# Tuning a nanobody against a DUF5104 protein

Our target is a DUF5104 domain-containing protein from Eubacteriales, possibly just one domain of it, and our binder is a 112-residue nanobody. All structures and outcomes here are model predictions, not experimental measurements.

Target sequence: MFSQNSKKDIEDINKQISSFFEFIDGDIQEYSGDCASSSENNNGNKRIELDGMYHISTSKNEYYLNFYMVYKADDVPSDIGLSKIEIATEQTVNRENFMWDTSENGIFVVRE

Starting nanobody: EVQLVESGGGLVQAGGSLRLSCVASGITSFLNNMAWYRQPPGNERDWVATIRFSLTNYADSVKGRFTVSRDNAKNTLYLQMNSLEPEDTATYYCWDYRRKIWGQGTLVTVSS

Computed backbone of the complex, before any changes:
């Protein structure tokens, strides 16, 4: 579930979900990944975040997927929830000058 | 509070090597979504390298010469710089994507 702080409406999210599933080709055969939490306390106000990165192998391609979510945010409760998912092919990630898009919340297919 | 402190800069001859460090404090978790930027004298900050979990990406100008890495036990991000050229002269900054904070910078001067 996306955070309340997302600027996107329901219709935009549905388009992004559709683009995400259209981008993935083939049947998922394997996946492996890592995720980590971080926490901080600012004068009694706690924030807990979760980041993850997964490599996904399908019958036709290899992908990297990353996500970011806020599990706890005492100062900014509207941040709580899933903030971002990004997916790219392994070939795209290995291109020269590749940089993940870190600017907006949402679900993104990274083709650069 | 979360702080990033770079070190390891200095004067080095062209063709030489340096290793920069960026130590994070005030956080209980990993430096999973980090970058190195550099600011040449009189210019804007330029992206150098990104590390996201096990994935690394590099600007074309440094690919093959620079390596970003992380030691989670020491909460430290590294930039190994080899085959240094005078054009690498800059103040180097680490950047935390999630917290949107910069370190103070460390100056690297490469002499001909």
């Amino acid at each position: 579930m996306f955070s309340q702080n997302s600027k996107k409406d329901i219709e935009d999210i549905n388009k992004q979900i559709s683009s995400f599933f259209e981008f993935i080709d083939g049947d998922i055969q394997e996946y492996s990944g890592d995720c980590a939490s971080s926490s901080e306390n600012n004068n009694g106000n706690k924030r807990i975040e979760l980041d993850g990165m997964y490599h996904i192998s399908t019958s036709k391609n290899e992908y990297y997927l990353n996500f970011y979510m806020v599990y706890k945010a005492d100062d900014v409760p509207s941040d709580i929830g899933l903030s971002k998912i990004e997916i790219a092919t392994e070939q795209t990630v290995n291109r020269e000058n590749f940089m993940w898009d870190t600017s907006e919340n949402g679900i993104f297919v990274v083709r650069e | 509070e979360v702080q990033l402190v770079e070190s390891g800069g200095g004067l080095v001859q062209a063709g030489g090597s340096l290793r920069l460090s960026c130590v994070a404090s005030g956080i209980t978790s990993f430096l999973n979504n980090m970058a190195w930027y550099r600011q040449p004298p009189g210019n804007e900050r330029d992206w150098v390298a990104t590390i996201r979990f096990s994935l690394t990406n590099y600007a074309d100008s440094v690919k093959g010469r620079f390596t970003v890495s992380r030691d989670n036990a020491k909460n430290t991000l590294y930039l190994q710089m080899n085959s240094l050229e005078p054009e690498d002269t800059a103040t180097y900054y680490c950047w935390d994507y999630r917290r949107k904070i910069w370190g103070q910078g460390t100056l690297v001067t490469v002499s001909s």

Residues are numbered sequentially along each chain, without an antibody numbering scheme.

The starting nanobody sits across the target's strands and a neighboring loop. In CDR1, T28 and S29 hydrogen-bond to the strand carrying target S37 and S39. In CDR2, F53 lies on the target's D34–A36 and D51–M53 stretches, while L55 nestles among target M53, Y64, V93 and W100. CDR3's R98 and R99 form salt bridges with target D51 and E49, and framework residues W47 and D60 meet the loop around target N97.

Each mutant is built on the best design so far, which we call the template.

## 1. N57D and R99T

Built from the starting template, the N57D/R99T mutant is the weaker predicted binder. In the template, N57 hydrogen-bonds to the backbone of target V93 and rests against F98, while R99 bonds to target S38 and pairs with E49.

The mutant has no reliable pose, so its contacts are unknown. Both mutations make the binder more negative against an acidic surface, a plausible cost, but we can't apportion the blame.

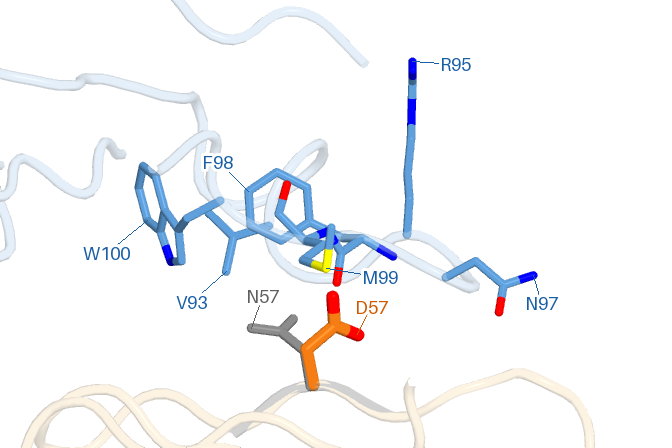
N57D, with the mutant laid onto the earlier pose near target V93, F98 and W100; old side chains are gray, new ones orange and target residues blue. In every panel, a dashed line is a polar contact in that particular model; the discussion ignores those that don't recur across predictions.

## 2. I27S and N33H

Carrying I27S and N33H, the binder forms a predicted interaction that roughly matches the template's. The smaller serine gives up I27's packing on target S38, and position 33 swaps a glancing contact with target D51 for one with W100.

The binder's arginines also reshuffle: R52 picks up target D51, and R98 takes over E49 from R99. Gains and losses may simply cancel, and the template stays.

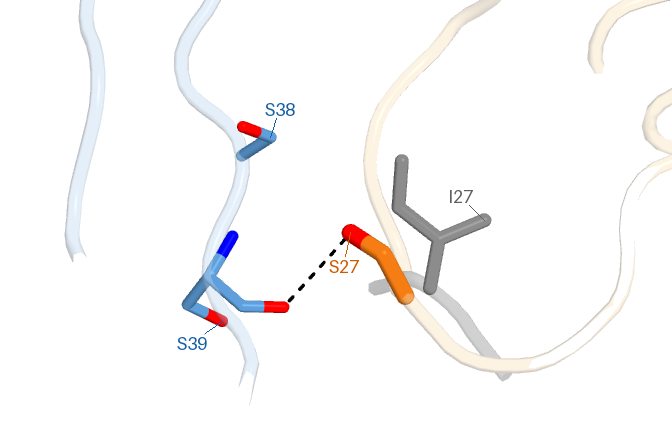
I27S beside target S38 and S39.

## 3. L55E and Y97T

With L55E and Y97T, predicted binding goes down, and no pose can be trusted. L55 had filled a largely hydrophobic patch of target M53, Y64, V93 and W100, whereas Y97 only brushed target M99.

Burying a charged glutamate in that patch would be expensive, making L55E the natural suspect, though the pairing leaves this unproven.

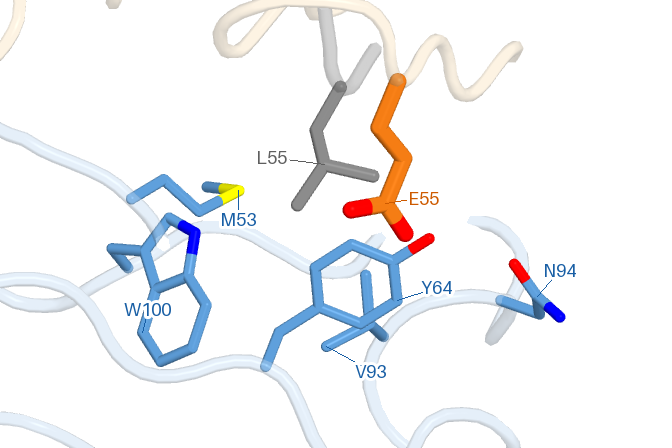
L55E among target M53, Y64, V93 and W100.

## 4. F30R

The binder bearing F30R is predicted to stick about as well as the template. F30 has no consistent partner, while the arginine reaches target D34 and forms a salt bridge.

Exposed ion pairs compete with water and restrain flexible side chains, which may be why this one adds so little. We keep the template.

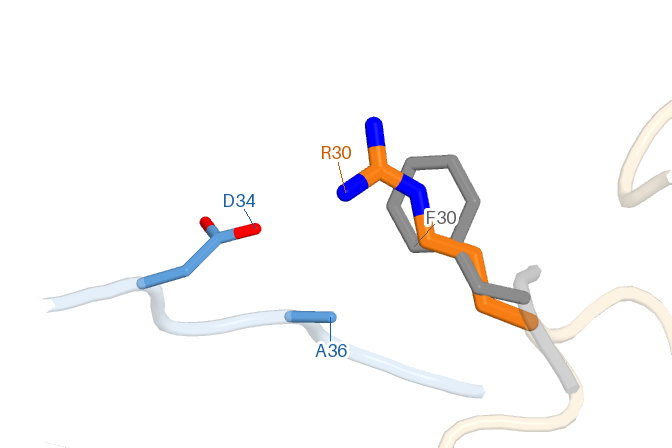
F30R near target D34 and A36.

## 5. R99E

The R99E mutant is neither stronger nor weaker than the template in predicted binding. R99's hydrogen bond to target S38 and salt bridge with E49 give way to an acid sitting near E49.

That sounds damaging, and CDR1 sheds contacts too, but binder F30 settles on target S37 and S38 while R52 pairs with D51, perhaps compensating. R99 looks dispensable here, which shifts suspicion in mutant 1 toward N57D. The template is unchanged.

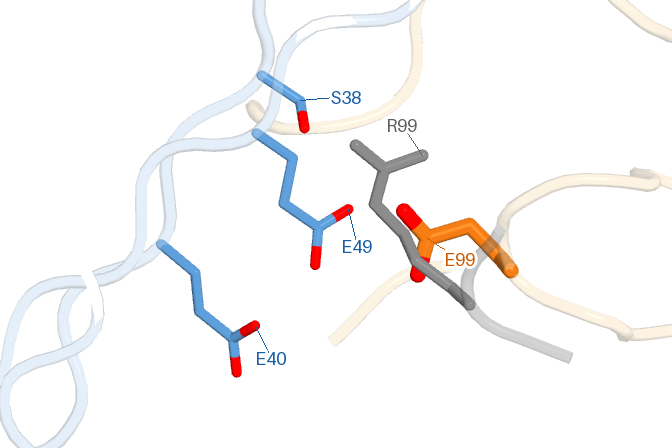
R99E facing target S38, E40 and E49.

## 6. S29N

Carrying S29N, the binder forms a stronger predicted interaction than the template does. Asparagine keeps serine's hydrogen bond to the backbone of target S37 but loses the packing on S38, so the local contacts don't explain the gain.

Farther away, binder R52 engages target D51 and the G52 backbone, and W47 meets target E96, while D60 loses its hydrogen bonds to N97. A better overall seating may be responsible. This mutant becomes the template.

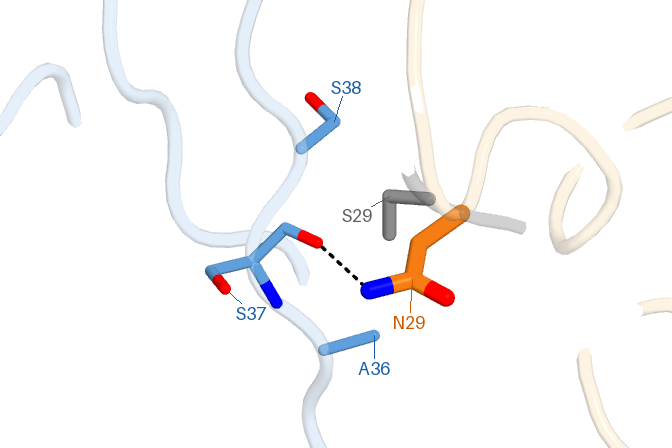
S29N alongside target A36, S37 and S38.

## 7. F30R

When F30R is added to the S29N template, predicted binding drops. The arginine replaces an unengaged phenylalanine but only grazes target A36, with no bridge to D34.

Binder R52 loses target D51 and G52, and W47 loses E96, undoing the contacts that arrived with S29N. New ones, including binder N33 to target D51 and R52 to W100, apparently fall short. A mutation that is harmless in one background can be costly in another.

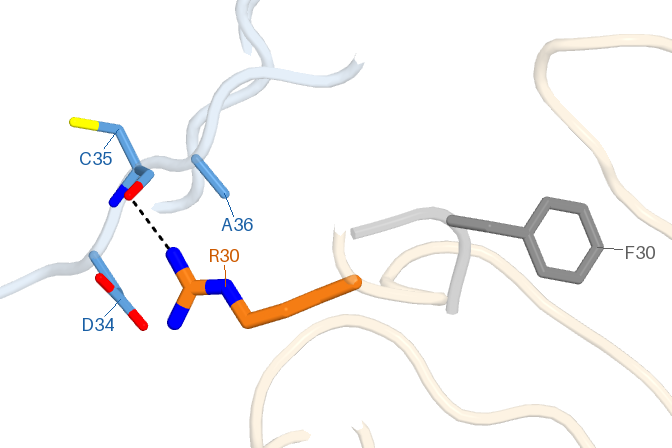
F30R near target D34, C35 and A36, with the old binder laid onto the new pose.

## 8. F30R and Y58Q

The binder bearing F30R and Y58Q is expected to stick worse than the template. R30 now rests on target A36, and position 58 trades a faint contact with target E96 for one with N97.

The same R52 and W47 contacts vanish as in mutant 7. F30R alone could account for the decline, and Y58Q doesn't rescue it.

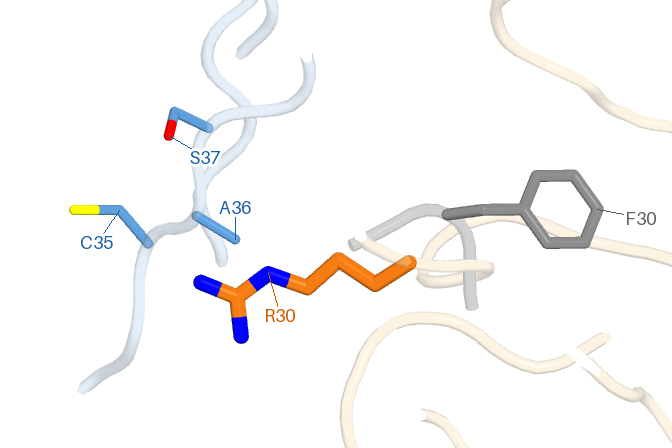
F30R beside target C35, A36 and S37.

## 9. N29Y and N57V

The N29Y/N57V mutant is a weaker predicted binder than the template. Both asparagines had hydrogen-bonded to the target backbone, N29 at S37 and N57 at R95. Tyrosine instead leans on target S38, and valine just skims V93–R95.

Binder T28 also loses hydrogen bonds to target S39. Exchanging these polar links for modest packing seems a poor trade, though either mutation could be responsible.

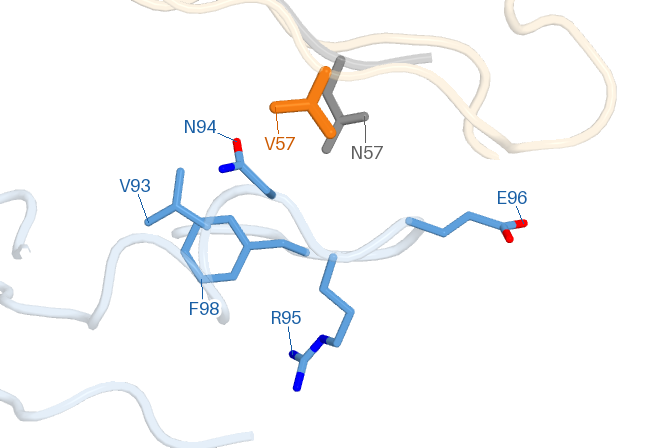
N57V beside the target's V93–E96 stretch and F98.

## 10. T28N and N57R

Carrying T28N and N57R, the binder makes a predicted interaction on a par with the template's. Position 28 keeps its backbone-to-backbone bond with target S39 but loses threonine's other hydrogen bonds there.

R57 preserves the bond to the target's R95 backbone and adds bonding and packing at F98. Unlike valine, arginine can donate hydrogen bonds, and its gains may offset the loss at 28. Neither mutation is kept.

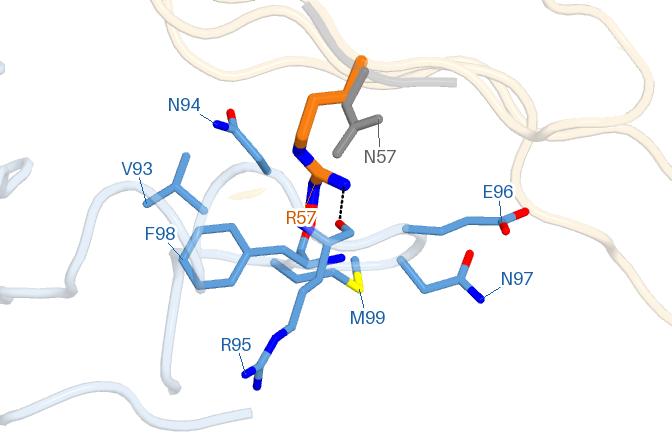
N57R along the target's V93–M99 stretch.

## 11. Y58D

With Y58D, predicted binding stays put. Tyrosine and aspartate alike make only marginal contact with target E96. Position 58 is probably too peripheral for the lost ring or the added charge to matter, and the template stands.

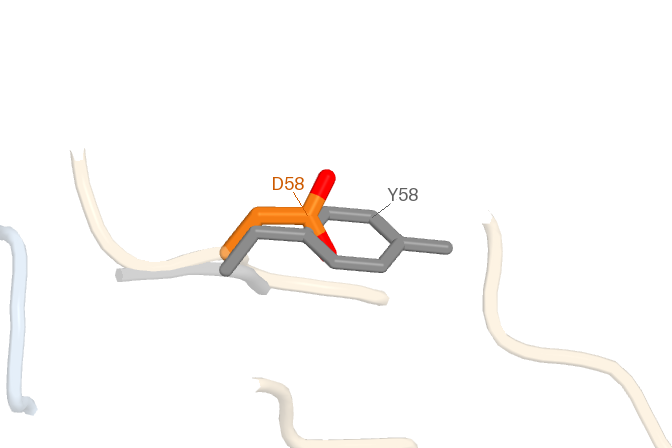
Y58D, with no target residue close enough to be drawn.

## 12. F30R and N33F

The binder bearing F30R and N33F is predicted to stick better than the template. Where N33 hardly reached target D51, phenylalanine packs against target W100 and T102. R30 only brushes target A36 and S37.

Binder R52 and L55 also close in on W100, and R52 switches its salt bridge from target D51 to E86. Since F30R alone hurt this template, N33F makes the difference, at least alongside R30, probably by building a cluster around the tryptophan's broad ring. Both mutations enter the template.

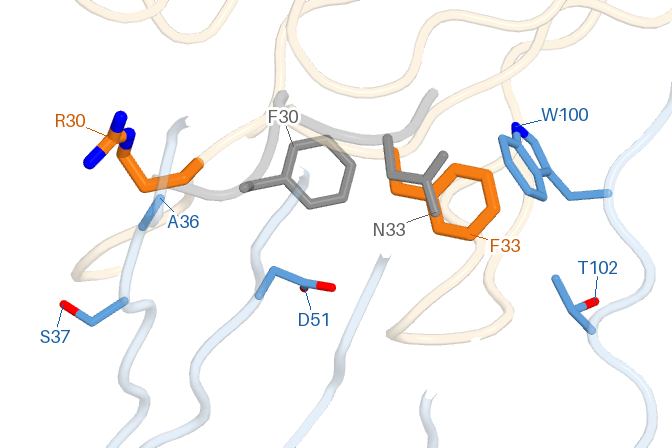
N33F and F30R with target A36, S37, D51, W100 and T102.

## 13. N29G and L31I

Built from this new template, the N29G/L31I mutant is the stronger predicted binder. N29 no longer had a stable contact, and glycine only grazes target S37 and S38. Position 31 has no consistent partner as leucine or isoleucine.

The gain shows up between them: binder R30 now hydrogen-bonds to the backbone of target C35 and pairs backbone-to-backbone with S37. Glycine's flexibility may let CDR1 lie along the strand, though isoleucine could also shape the loop. We carry both forward.

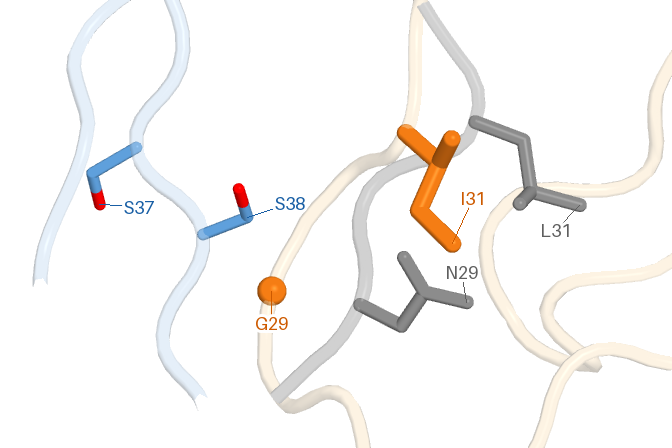
N29G and L31I near target S37 and S38, with the old binder laid onto the new pose.

## 14. F33P and R98S

Carrying F33P and R98S, the binder forms a far weaker predicted interaction than the template, with no dependable pose. F33 had covered target W100 and T102, while R98 paired with target D51 and lay against Y68.

Proline removes the aromatic ring and constrains the backbone, and serine has neither arginine's reach nor its charge. Either could do serious damage.

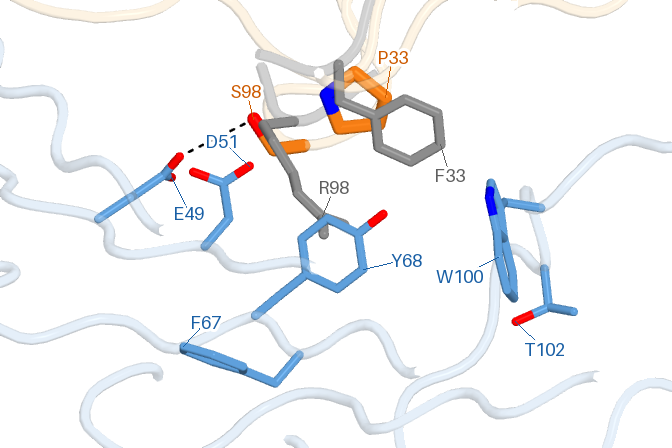
R98S and F33P with target E49, D51, Y68, W100 and T102.

## 15. Y58Q

With Y58Q alone, predicted binding holds steady. Both side chains just skim target N97, and a new contact between binder R52 and target M53 makes no evident difference. As with aspartate, position 58 seems indifferent, so the template remains.

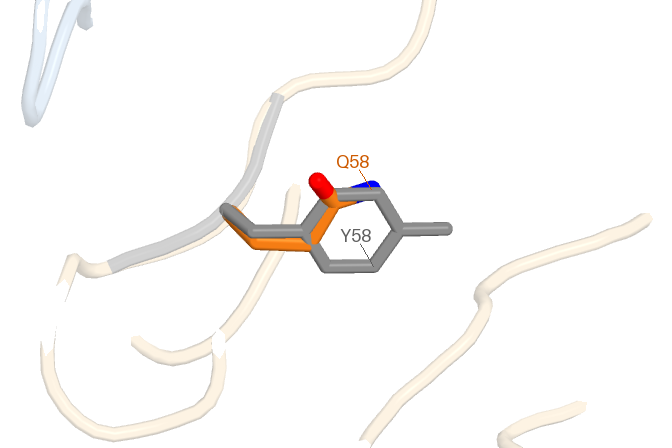
Y58Q, with no target residue near enough to appear.

## 16. F33Y

The binder bearing F33Y is expected to stick worse than the template. Phenylalanine's packing on target W100 and T102 dwindles to a light touch on W100. Binder R52 also slips off W100, and D60 stops packing on target N97.

The only addition is a hydroxyl group, which suggests the site is too snug or too nonpolar to accept it.

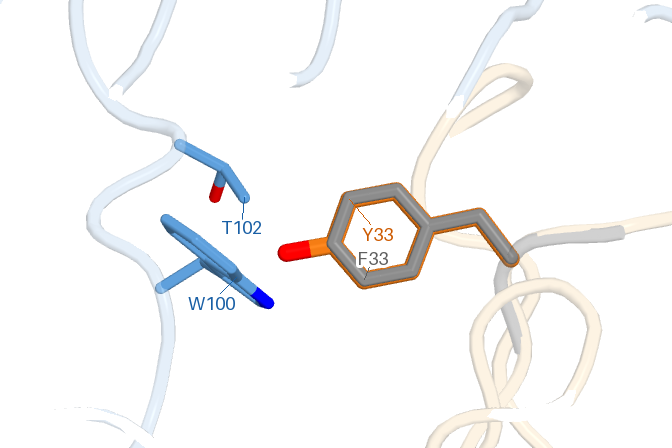
F33Y next to target W100 and T102.

## 17. Y97R

The Y97R mutant is a far weaker predicted binder than the template. Y97 had come to pack on target T102, which F33 also touches, and with arginine there is no credible pose.

A flexible, charged chain may be unable to replace the ring's packing, or it may disturb CDR3 itself. Positive charge evidently doesn't suit every position, even against an acidic target.

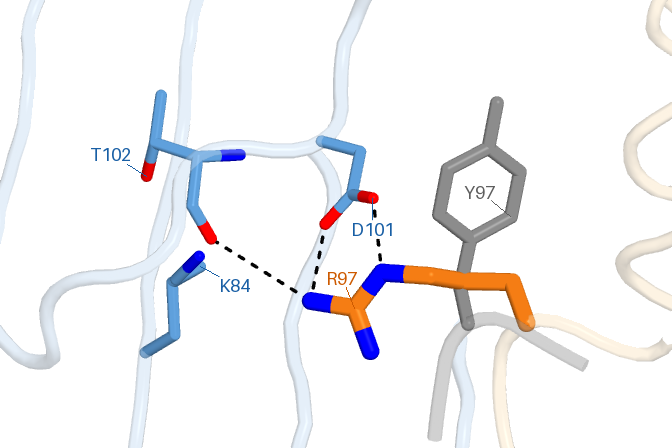
Y97R near target K84, D101 and T102.

## What this target wants

The best design is mutant 13, which differs from the start by S29G, F30R, L31I and N33F. Its predicted binding is far better than the starting nanobody's, and its modelled interface is moderately confident.

Final nanobody: EVQLVESGGGLVQAGGSLRLSCVASGITGRINFMAWYRQPPGNERDWVATIRFSLTNYADSVKGRFTVSRDNAKNTLYLQMNSLEPEDTATYYCWDYRRKIWGQGTLVTVSS

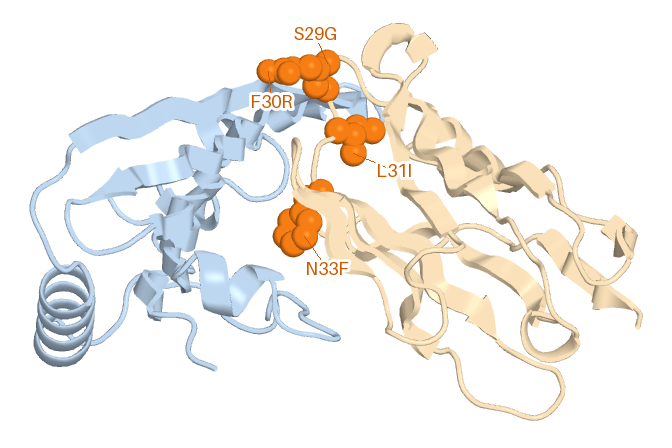
The final complex, with the target pale blue, the binder pale orange and side chains that differ from the start as orange spheres.

The predictions favor close packing around target W100 and T102: phenylalanine at binder position 33, tyrosine at 97 and a hydrophobic residue such as leucine at 55. Binder F53 and W47 pack against the target from start to finish, though neither was mutated.

They also favor a CDR1 that pairs its backbone with the target strand, through T28 at S39 and R30 at S37, in a loop carrying G29 and I31. R30 bridges to target D34 in the final model, but it offered no benefit as a lone mutation.

Elsewhere, the favored design sets binder R52 against target E86 and R98 against D51, with a hydrogen-bond donor at 57 facing the target backbone. Position 58 is tolerant, and R99 could be reversed in the starting design at little predicted cost.

The predictions argue against tyrosine at 33 and arginine at 97. From paired mutations, and so less certainly, they also discourage acids at 55 or 57, proline at 33, serine at 98, and replacing the polar links at 29 and 57 with tyrosine and valine.